# A helical minibinder against EEF1A lysine methyltransferase 4

The starting design is a 67-residue minibinder that lays its second and third helices against EEF1A lysine methyltransferase 4 from snakes.

The target sequence is: MQEAPRRQRPASNARYRERGFWDARYEQEGAEPTEWFGGLESFREQLEAELKPGDRILVLGCGNSALSYDLFQLGYTDITSIDYSAVCIASMRDRYAHCSGLHWAVMDARFLTFMDGSFDVVLEKGFLDSIMVEEKDLWNVSQEAKILLDQVLTEVARVLQPRGRFISITFAQPHFRKRHYAQRAYNWSIQHIRYGRDFHYFLYIMKKGGALSPSDLALGQSLHRRPSSSSPVCSPLQEPDCENYLFNIQL

The starting binder is: MRELIEELLRVFDEIGAEYPEAIMIVPHWVYSVMYLYNKSDDEREKREILEEGISQLRGLQRELARQ

Structure prediction before any mutation:
Amino acid sequence: MQEAPRRQRPASNARYRERGFWDARYEQEGAEPTEWFGGLESFREQLEAELKPGDRILVLGCGNSALSYDLFQLGYTDITSIDYSAVCIASMRDRYAHCSGLHWAVMDARFLTFMDGSFDVVLEKGFLDSIMVEEKDLWNVSQEAKILLDQVLTEVARVLQPRGRFISITFAQPHFRKRHYAQRAYNWSIQHIRYGRDFHYFLYIMKKGGALSPSDLALGQSLHRRPSSSSPVCSPLQEPDCENYLFNIQL
Amino acid sequence: MRELIEELLRVFDEIGAEYPEAIMIVPHWVYSVMYLYNKSDDEREKREILEEGISQLRGLQRELARQ
């Protein structure tokens, strides 16, 4: 029974988990919360447009960010925040013990212990980026990274109620990141908003029950296409919309 | 053009040395700039891509300095 199922050796997944773990520990050792991609004030207007009072919110890979607390202060009083670092979670639980609507749990985002449809919103800021940090080729992403992201996104889609939203805040540009989100299996549409004054970041919005646009579907399909063996340095995957990249990172 | 690439990498090195926590952003950002640069066939567009990439990294540098 055991060993019959082929398990991916931790070496590849351990590499990404180890990098993310070390990055999370580094953030925990700071005296003040580290806010990758800005604090709530940087994207508040964009984020609040997607939230409703009373939303049940799950925050993935919370680290030592004040995001959950800042949302709680704005009146979003049903927030569960998870990280796989027990040290991080213990610290955050102690720091915000006075906020009775904030819940903290040690959990692997690939194996959420919540029931289907338990959340209205799943939110992450920088967590998926930490998983991807060792990828050298953003277009030809390693199989290990693709599997790990799919495991997380499958769980996100599962725990969201049928009309729920996954909100992902990152520096990652649309035609690299949307490939991972634009999979039919997740049953959601994709939108994104650029924010930031000095450096532009992106807030991606996946709404369950929505349809992928034809361009997003094609982009998602490209994640599984083999690079052309006849291409030298440039593969068919290097023909994404360059104009949109420049436009999306300007202003 | 060589000067602009060297400037981009110099800013990359400055940010990495001063803000090691930026390892999540800066390598992938530089990859994105070089990807767009290599894809273009137009010398003016190539220059604009590098100049915008440098401008954005300088912006990130300023943002990190304010924290």

On binder helix 2, M24 and I25 meet the target's W36, H28 rests against its M132 and L138, and Y31 and Y35 reach its F176. Helix 3 follows the target from D198 to Y201. All structures here are computed, and every verdict on binding is a prediction drawn from them rather than a measurement.

## Helix 2 and the target's loops

The binder's A22 only grazes the target's W36. Does A22G compromise binding? No, predicted binding is intact. Glycine makes no lasting contact, and the binder shifts, gaining contacts with the target's N13, W139 and H175 while giving up others at S130, V133 and E135. These changes may cancel out. The starting design remains the best so far.

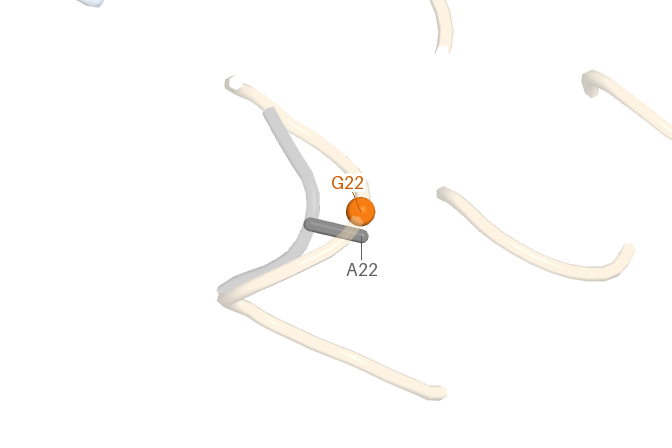
A22G, with the old binder laid onto the new pose, the old side chain in gray and the new in orange; target residues, blue in close-ups, are too distant to appear here. Each close-up shows one of several predicted models, with close polar atoms joined by dashes; the discussion ignores those that don't recur across predictions.

The binder's I25 sits among the target's aromatic W36, F37, F171 and F199. Is it true that I25M would impair recognition? No, modelled recognition holds steady. In a shifted pose, methionine leaves W36 but keeps the phenylalanines, probably because its flexible, nonpolar chain can adapt to their rings. I25 stays.

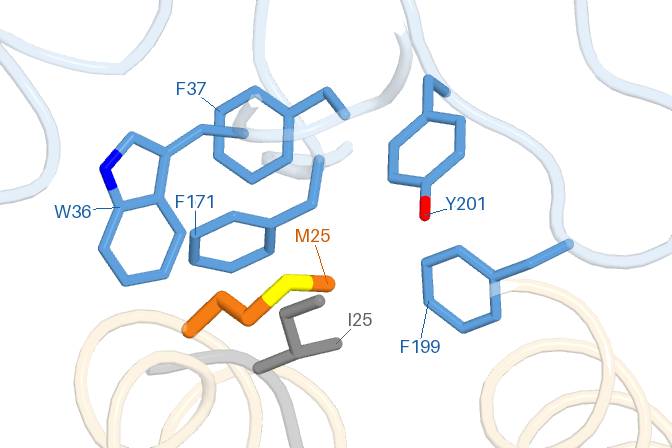
I25M among the target's W36, F37, F171, F199 and Y201.

The binder's Y31 touches the target's K136, D137, L138 and F176, hydrogen bonding to D137 and the L138 backbone. Is the effect of Y31F on affinity positive, negative or null? Positive, by prediction. Phenylalanine gives up the hydrogen bonds and K136 but keeps the other packing, and the binder moves so that its Y35 reaches the target's W139. Perhaps the hydroxyl's bonds did not repay the cost of shedding water, or held the binder in a poorer position. Y31F is carried forward.

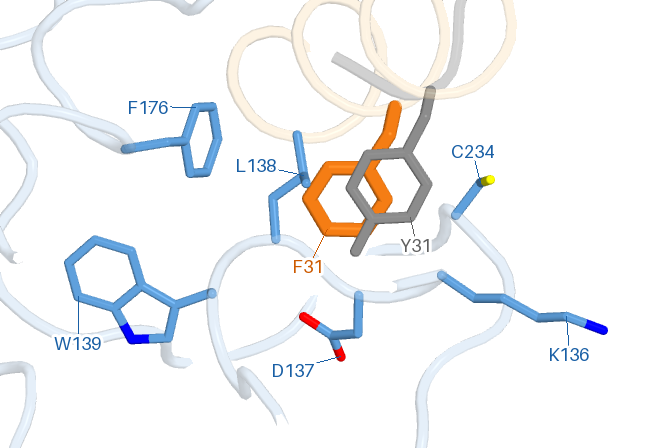
Y31F beside the target's K136, D137, L138, W139 and F176.

## Around the target's F199 and Y201

On binder helix 3, E63 lies against the target's Y201 and hydrogen bonds to it, although the target's like-charged D198 is close. Does E63Y impair binding? Yes, predicted binding is severely impaired. No reliable pose emerges, so the tyrosine's contacts are unknown. A bulky ring may be unable to reproduce glutamate's polar contact. E63 stays.

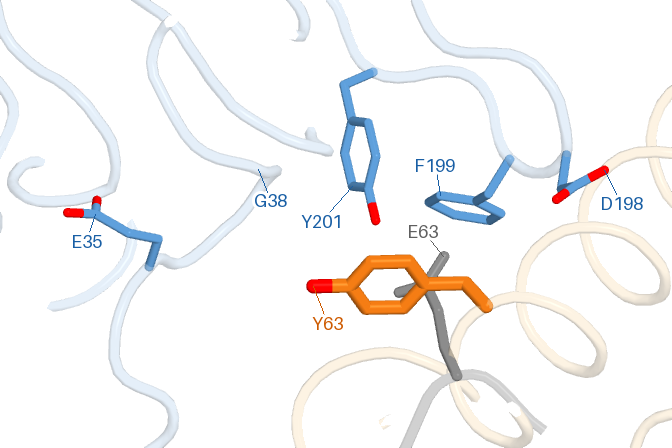
E63Y with the target's E35, G38, D198, F199 and Y201.

In the best design so far, I25 contacts the target's F37, F171 and F199. Is complex formation favored or disfavored by I25L? Disfavored, in the model. The pose changes and leucine loses F37, while the binder's M24 picks up the target's V133. Leucine and isoleucine are equally large and similarly greasy, so the position of the branch probably matters. The mutation is dropped.

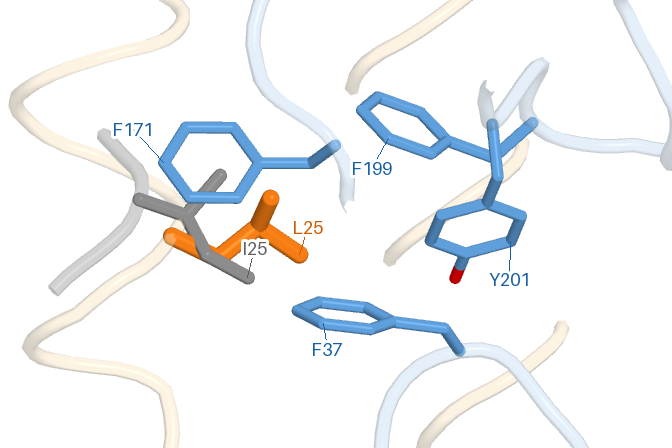
I25L among the target's F37, F171, F199 and Y201.

The binder's W29 leans on the target's Q173 and F199. What is the net effect of W29Y? A gain in predicted binding. Tyrosine keeps only F199, but the binder's F12 now meets the target's L246, and the backbone of its P27 hydrogen bonds to the target's Y245. The smaller ring may let other parts of the binder settle closer. W29Y joins Y31F.

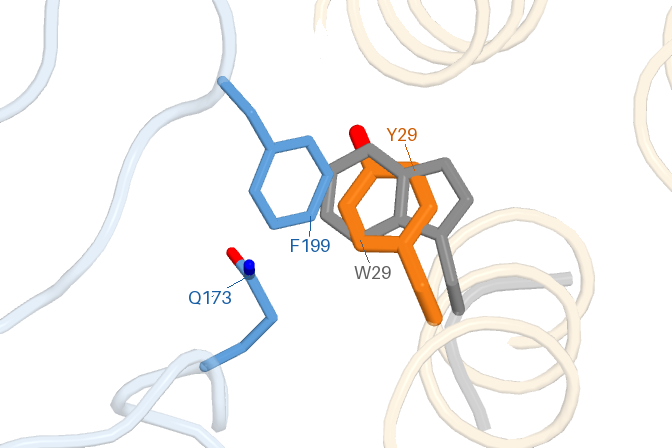
W29Y next to the target's Q173 and F199.

## Helix 1 and the target's C-terminal stretch

The binder's F12 touches the target's L246, while its neighbor D13 has no consistent partner. Does F12G/D13R compromise binding? It does not; it is predicted to strengthen it. G12 only brushes L246, R13 lies against the target's F247, and the binder's P27 and F31 lose interactions with the target's Y245. Removing a ring may relieve crowding, and replacing aspartate may suit this acidic stretch, but neither mutation can be credited alone. Both are carried forward.

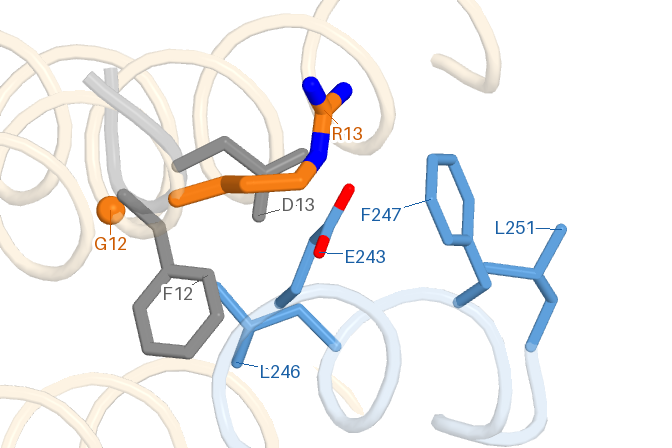
F12G/D13R facing the target's E243, L246, F247 and L251.

The binder's I5 rests on the target's L251. Would I5Y impair recognition? No, computed recognition is about the same. Tyrosine just skims the target's D241, and as the pose shifts the binder's L9 leaves the target's I249. This suggests that these peripheral contacts contribute little. I5 is retained.

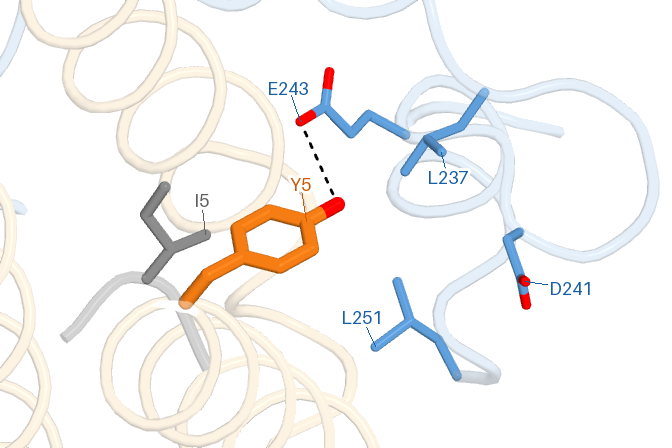
I5Y near the target's L237, D241, E243 and L251.

## The aromatic face of helix 2

The binder's Y35 packs against the target's W139 and F176. Is the effect of Y35E on affinity positive, negative or null? The predicted effect is negative. Glutamate still touches both rings and adds a hydrogen bond to W139, while the binder shifts and rearranges its contacts around the target's Y245 and I249. Placing a charge against aromatic surfaces probably costs more than that bond returns. Y35 stays.

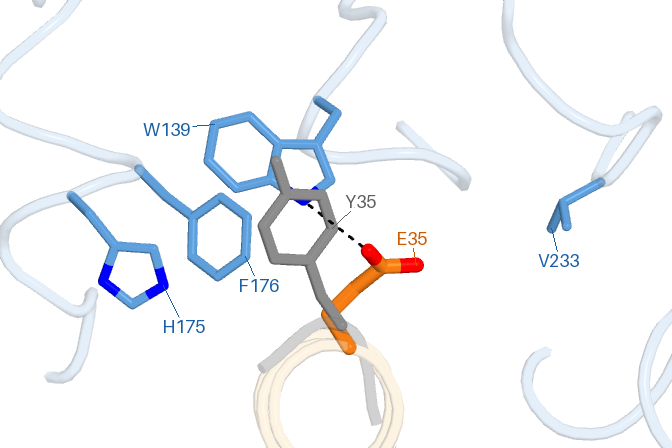
Y35E beside the target's W139, H175, F176 and V233.

The binder's Y29 sits against the target's F199. Does Y29M impair binding? Yes, modelled binding weakens. The binder repositions, and methionine reaches the target's F171 as well as F199, so a missing partner cannot explain the result. Since tyrosine also outperforms tryptophan, a flat ring of moderate size may fit best. Y29 is kept.

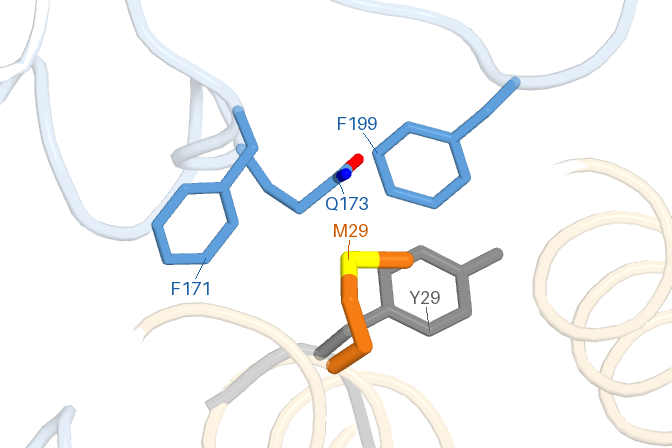
Y29M with the target's F171, Q173 and F199.

The binder's F31 contacts the target's D137, L138 and F176. Is complex formation favored or disfavored by F31N? Neither, according to the prediction. In an altered pose, asparagine trades the ring's packing for a hydrogen bond to the L138 backbone. This loop seems to accept either a nonpolar ring or a short polar partner. The best design so far keeps F31.

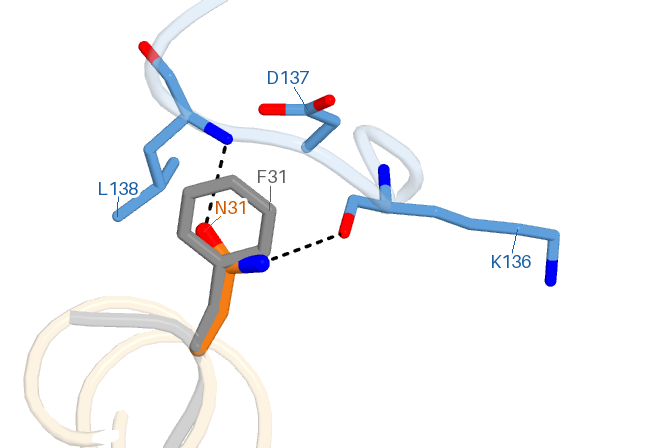
F31N near the target's K136, D137 and L138, with the old binder laid onto the new pose.

## Nonpolar packing across helices 1 and 2

The binder's L9 touches the target's I249. What is the net effect of L9I on binding? Essentially none is predicted. The pose shifts and isoleucine meets the target's Y245 instead, plausibly exchanging one hydrophobic contact for another of similar worth. L9 stays.

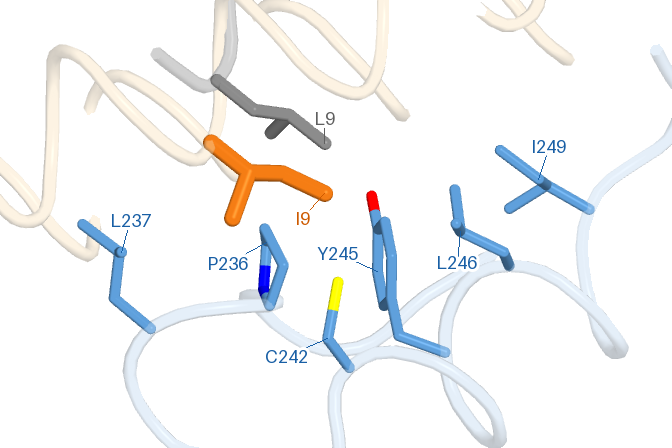
L9I near the target's L237, C242, Y245, L246 and I249.

The binder's I25 nestles against the target's F37, F171 and F199, and its F31 against the target's D137, L138 and F176. Does I25L/F31I compromise binding? Yes, and the predicted loss is large. I31 holds on to L138 alone, though the binder's I23 gains the target's Y16. L25 keeps all of isoleucine's partners this time, so losing F37 may not be leucine's whole problem. I25L is unfavorable by itself, and thinner packing at position 31 may compound it, but F31I is not tested separately. Neither is kept.

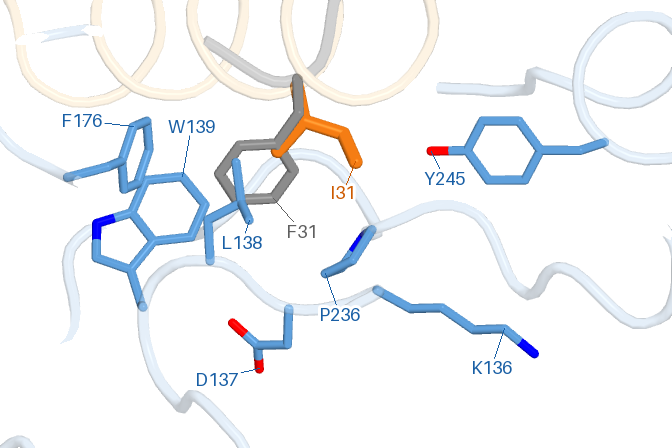
F31I from I25L/F31I, with target residues including D137, L138, W139 and F176.

The binder's F31 and Y35 share the target's F176, with the former also touching D137 and L138 and the latter W139. Is it true that F31L/Y35I would impair recognition? No, recognition is expected to stay level. L31 keeps only L138, but I35 spans the target's L138, W139, F176 and P232. The shifted binder also gains a hydrogen bond from its S32 to the target's Q173 and packing on the target's L246 and L251, while its H28 leaves the target's M132. The gains may offset the losses. F31 and Y35 remain.

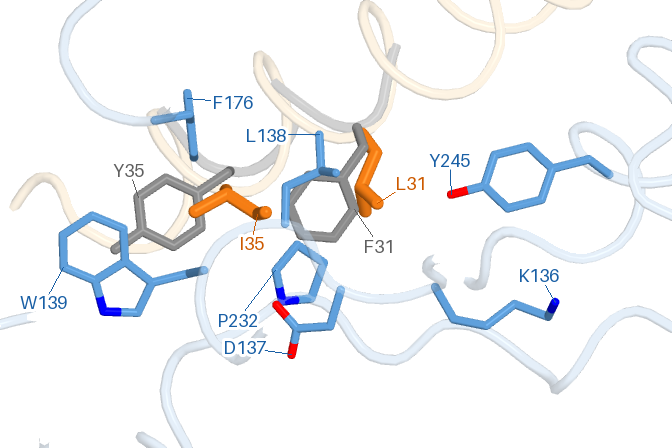
F31L/Y35I with target residues including L138, W139, F176 and P232.

## Charged side chains on helices 1 and 3

The binder's R13 lies on the target's F247. Is the effect of R13M on affinity positive, negative or null? Null, in the model. Methionine finds no regular partner, while the binder's V30 picks up the target's L246. Arginine's charge and contact both appear dispensable, but with nothing gained, R13 stays.

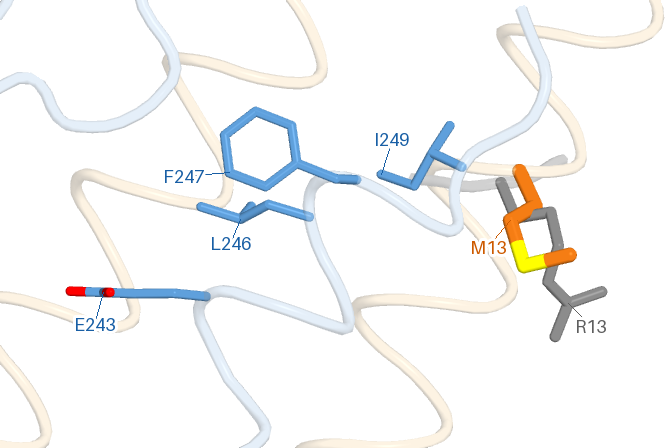
R13M facing the target's E243, L246, F247 and I249.

The binder's E63 still packs and hydrogen bonds with the target's Y201. Does E63L impair binding? Yes, computed binding suffers. Leucine touches the target's D198 instead, and the binder's V30 gains the target's L246. A leucine side chain cannot hydrogen bond, and together with E63Y this suggests that glutamate's particular link to Y201 is valuable. E63 is retained.

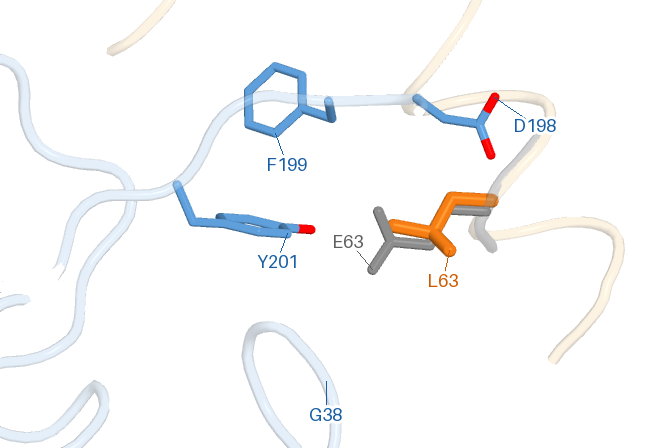
E63L beside the target's G38, D198, F199 and Y201.

Back on binder helix 1, R13V would shorten the side chain that touches the target's F247. Is complex formation favored or disfavored? Neither; it is predicted to be about the same. Valine contacts the target's I249 instead, which again points to a tolerant position. The mutation is not adopted.

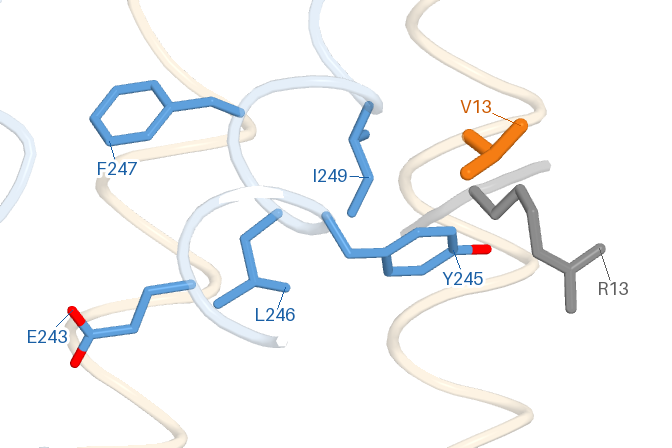
R13V near the target's E243, Y245, L246, F247 and I249.

## The whole interface

The best design overall is F12G/D13R/W29Y/Y31F, predicted to bind far better than the start. Its interface is modelled with confidence and involves all three helices.

Its sequence is: MRELIEELLRVGREIGAEYPEAIMIVPHYVFSVMYLYNKSDDEREKREILEEGISQLRGLQRELARQ

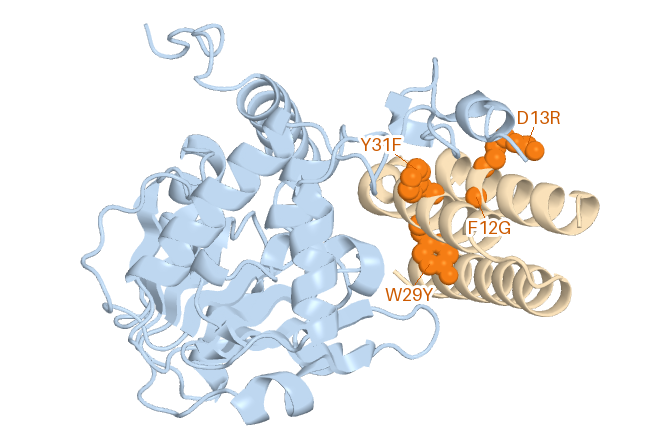
The final complex, with the target in pale blue, the binder in pale orange and the side chains that differ from the start as orange spheres.

The predictions favor a binder whose helix 2 covers the target's aromatic residues with well-fitted side chains. Binder position 25 suits isoleucine or methionine against the target's F37, F171 and F199, and position 29 prefers tyrosine beside F199. Position 31 does better with phenylalanine than tyrosine, yet accepts asparagine. Position 35, against the target's W139 and F176, suits tyrosine, or isoleucine when paired with L31. The binder's M24, H28 and Q56, and the salt bridges from its R62 and R66 to the target's D198, also line the interface but are untested.

On the binder's flanks, the predictions favor glutamate at 63 to hydrogen bond with the target's Y201, and glycine at 12 together with arginine, methionine or valine at 13. Positions 5 and 9 tolerate the changes tried. The choices to avoid, by these predictions, are leucine at 25, especially with isoleucine at 31; tryptophan or methionine at 29; glutamate at 35; and leucine or, above all, tyrosine at 63.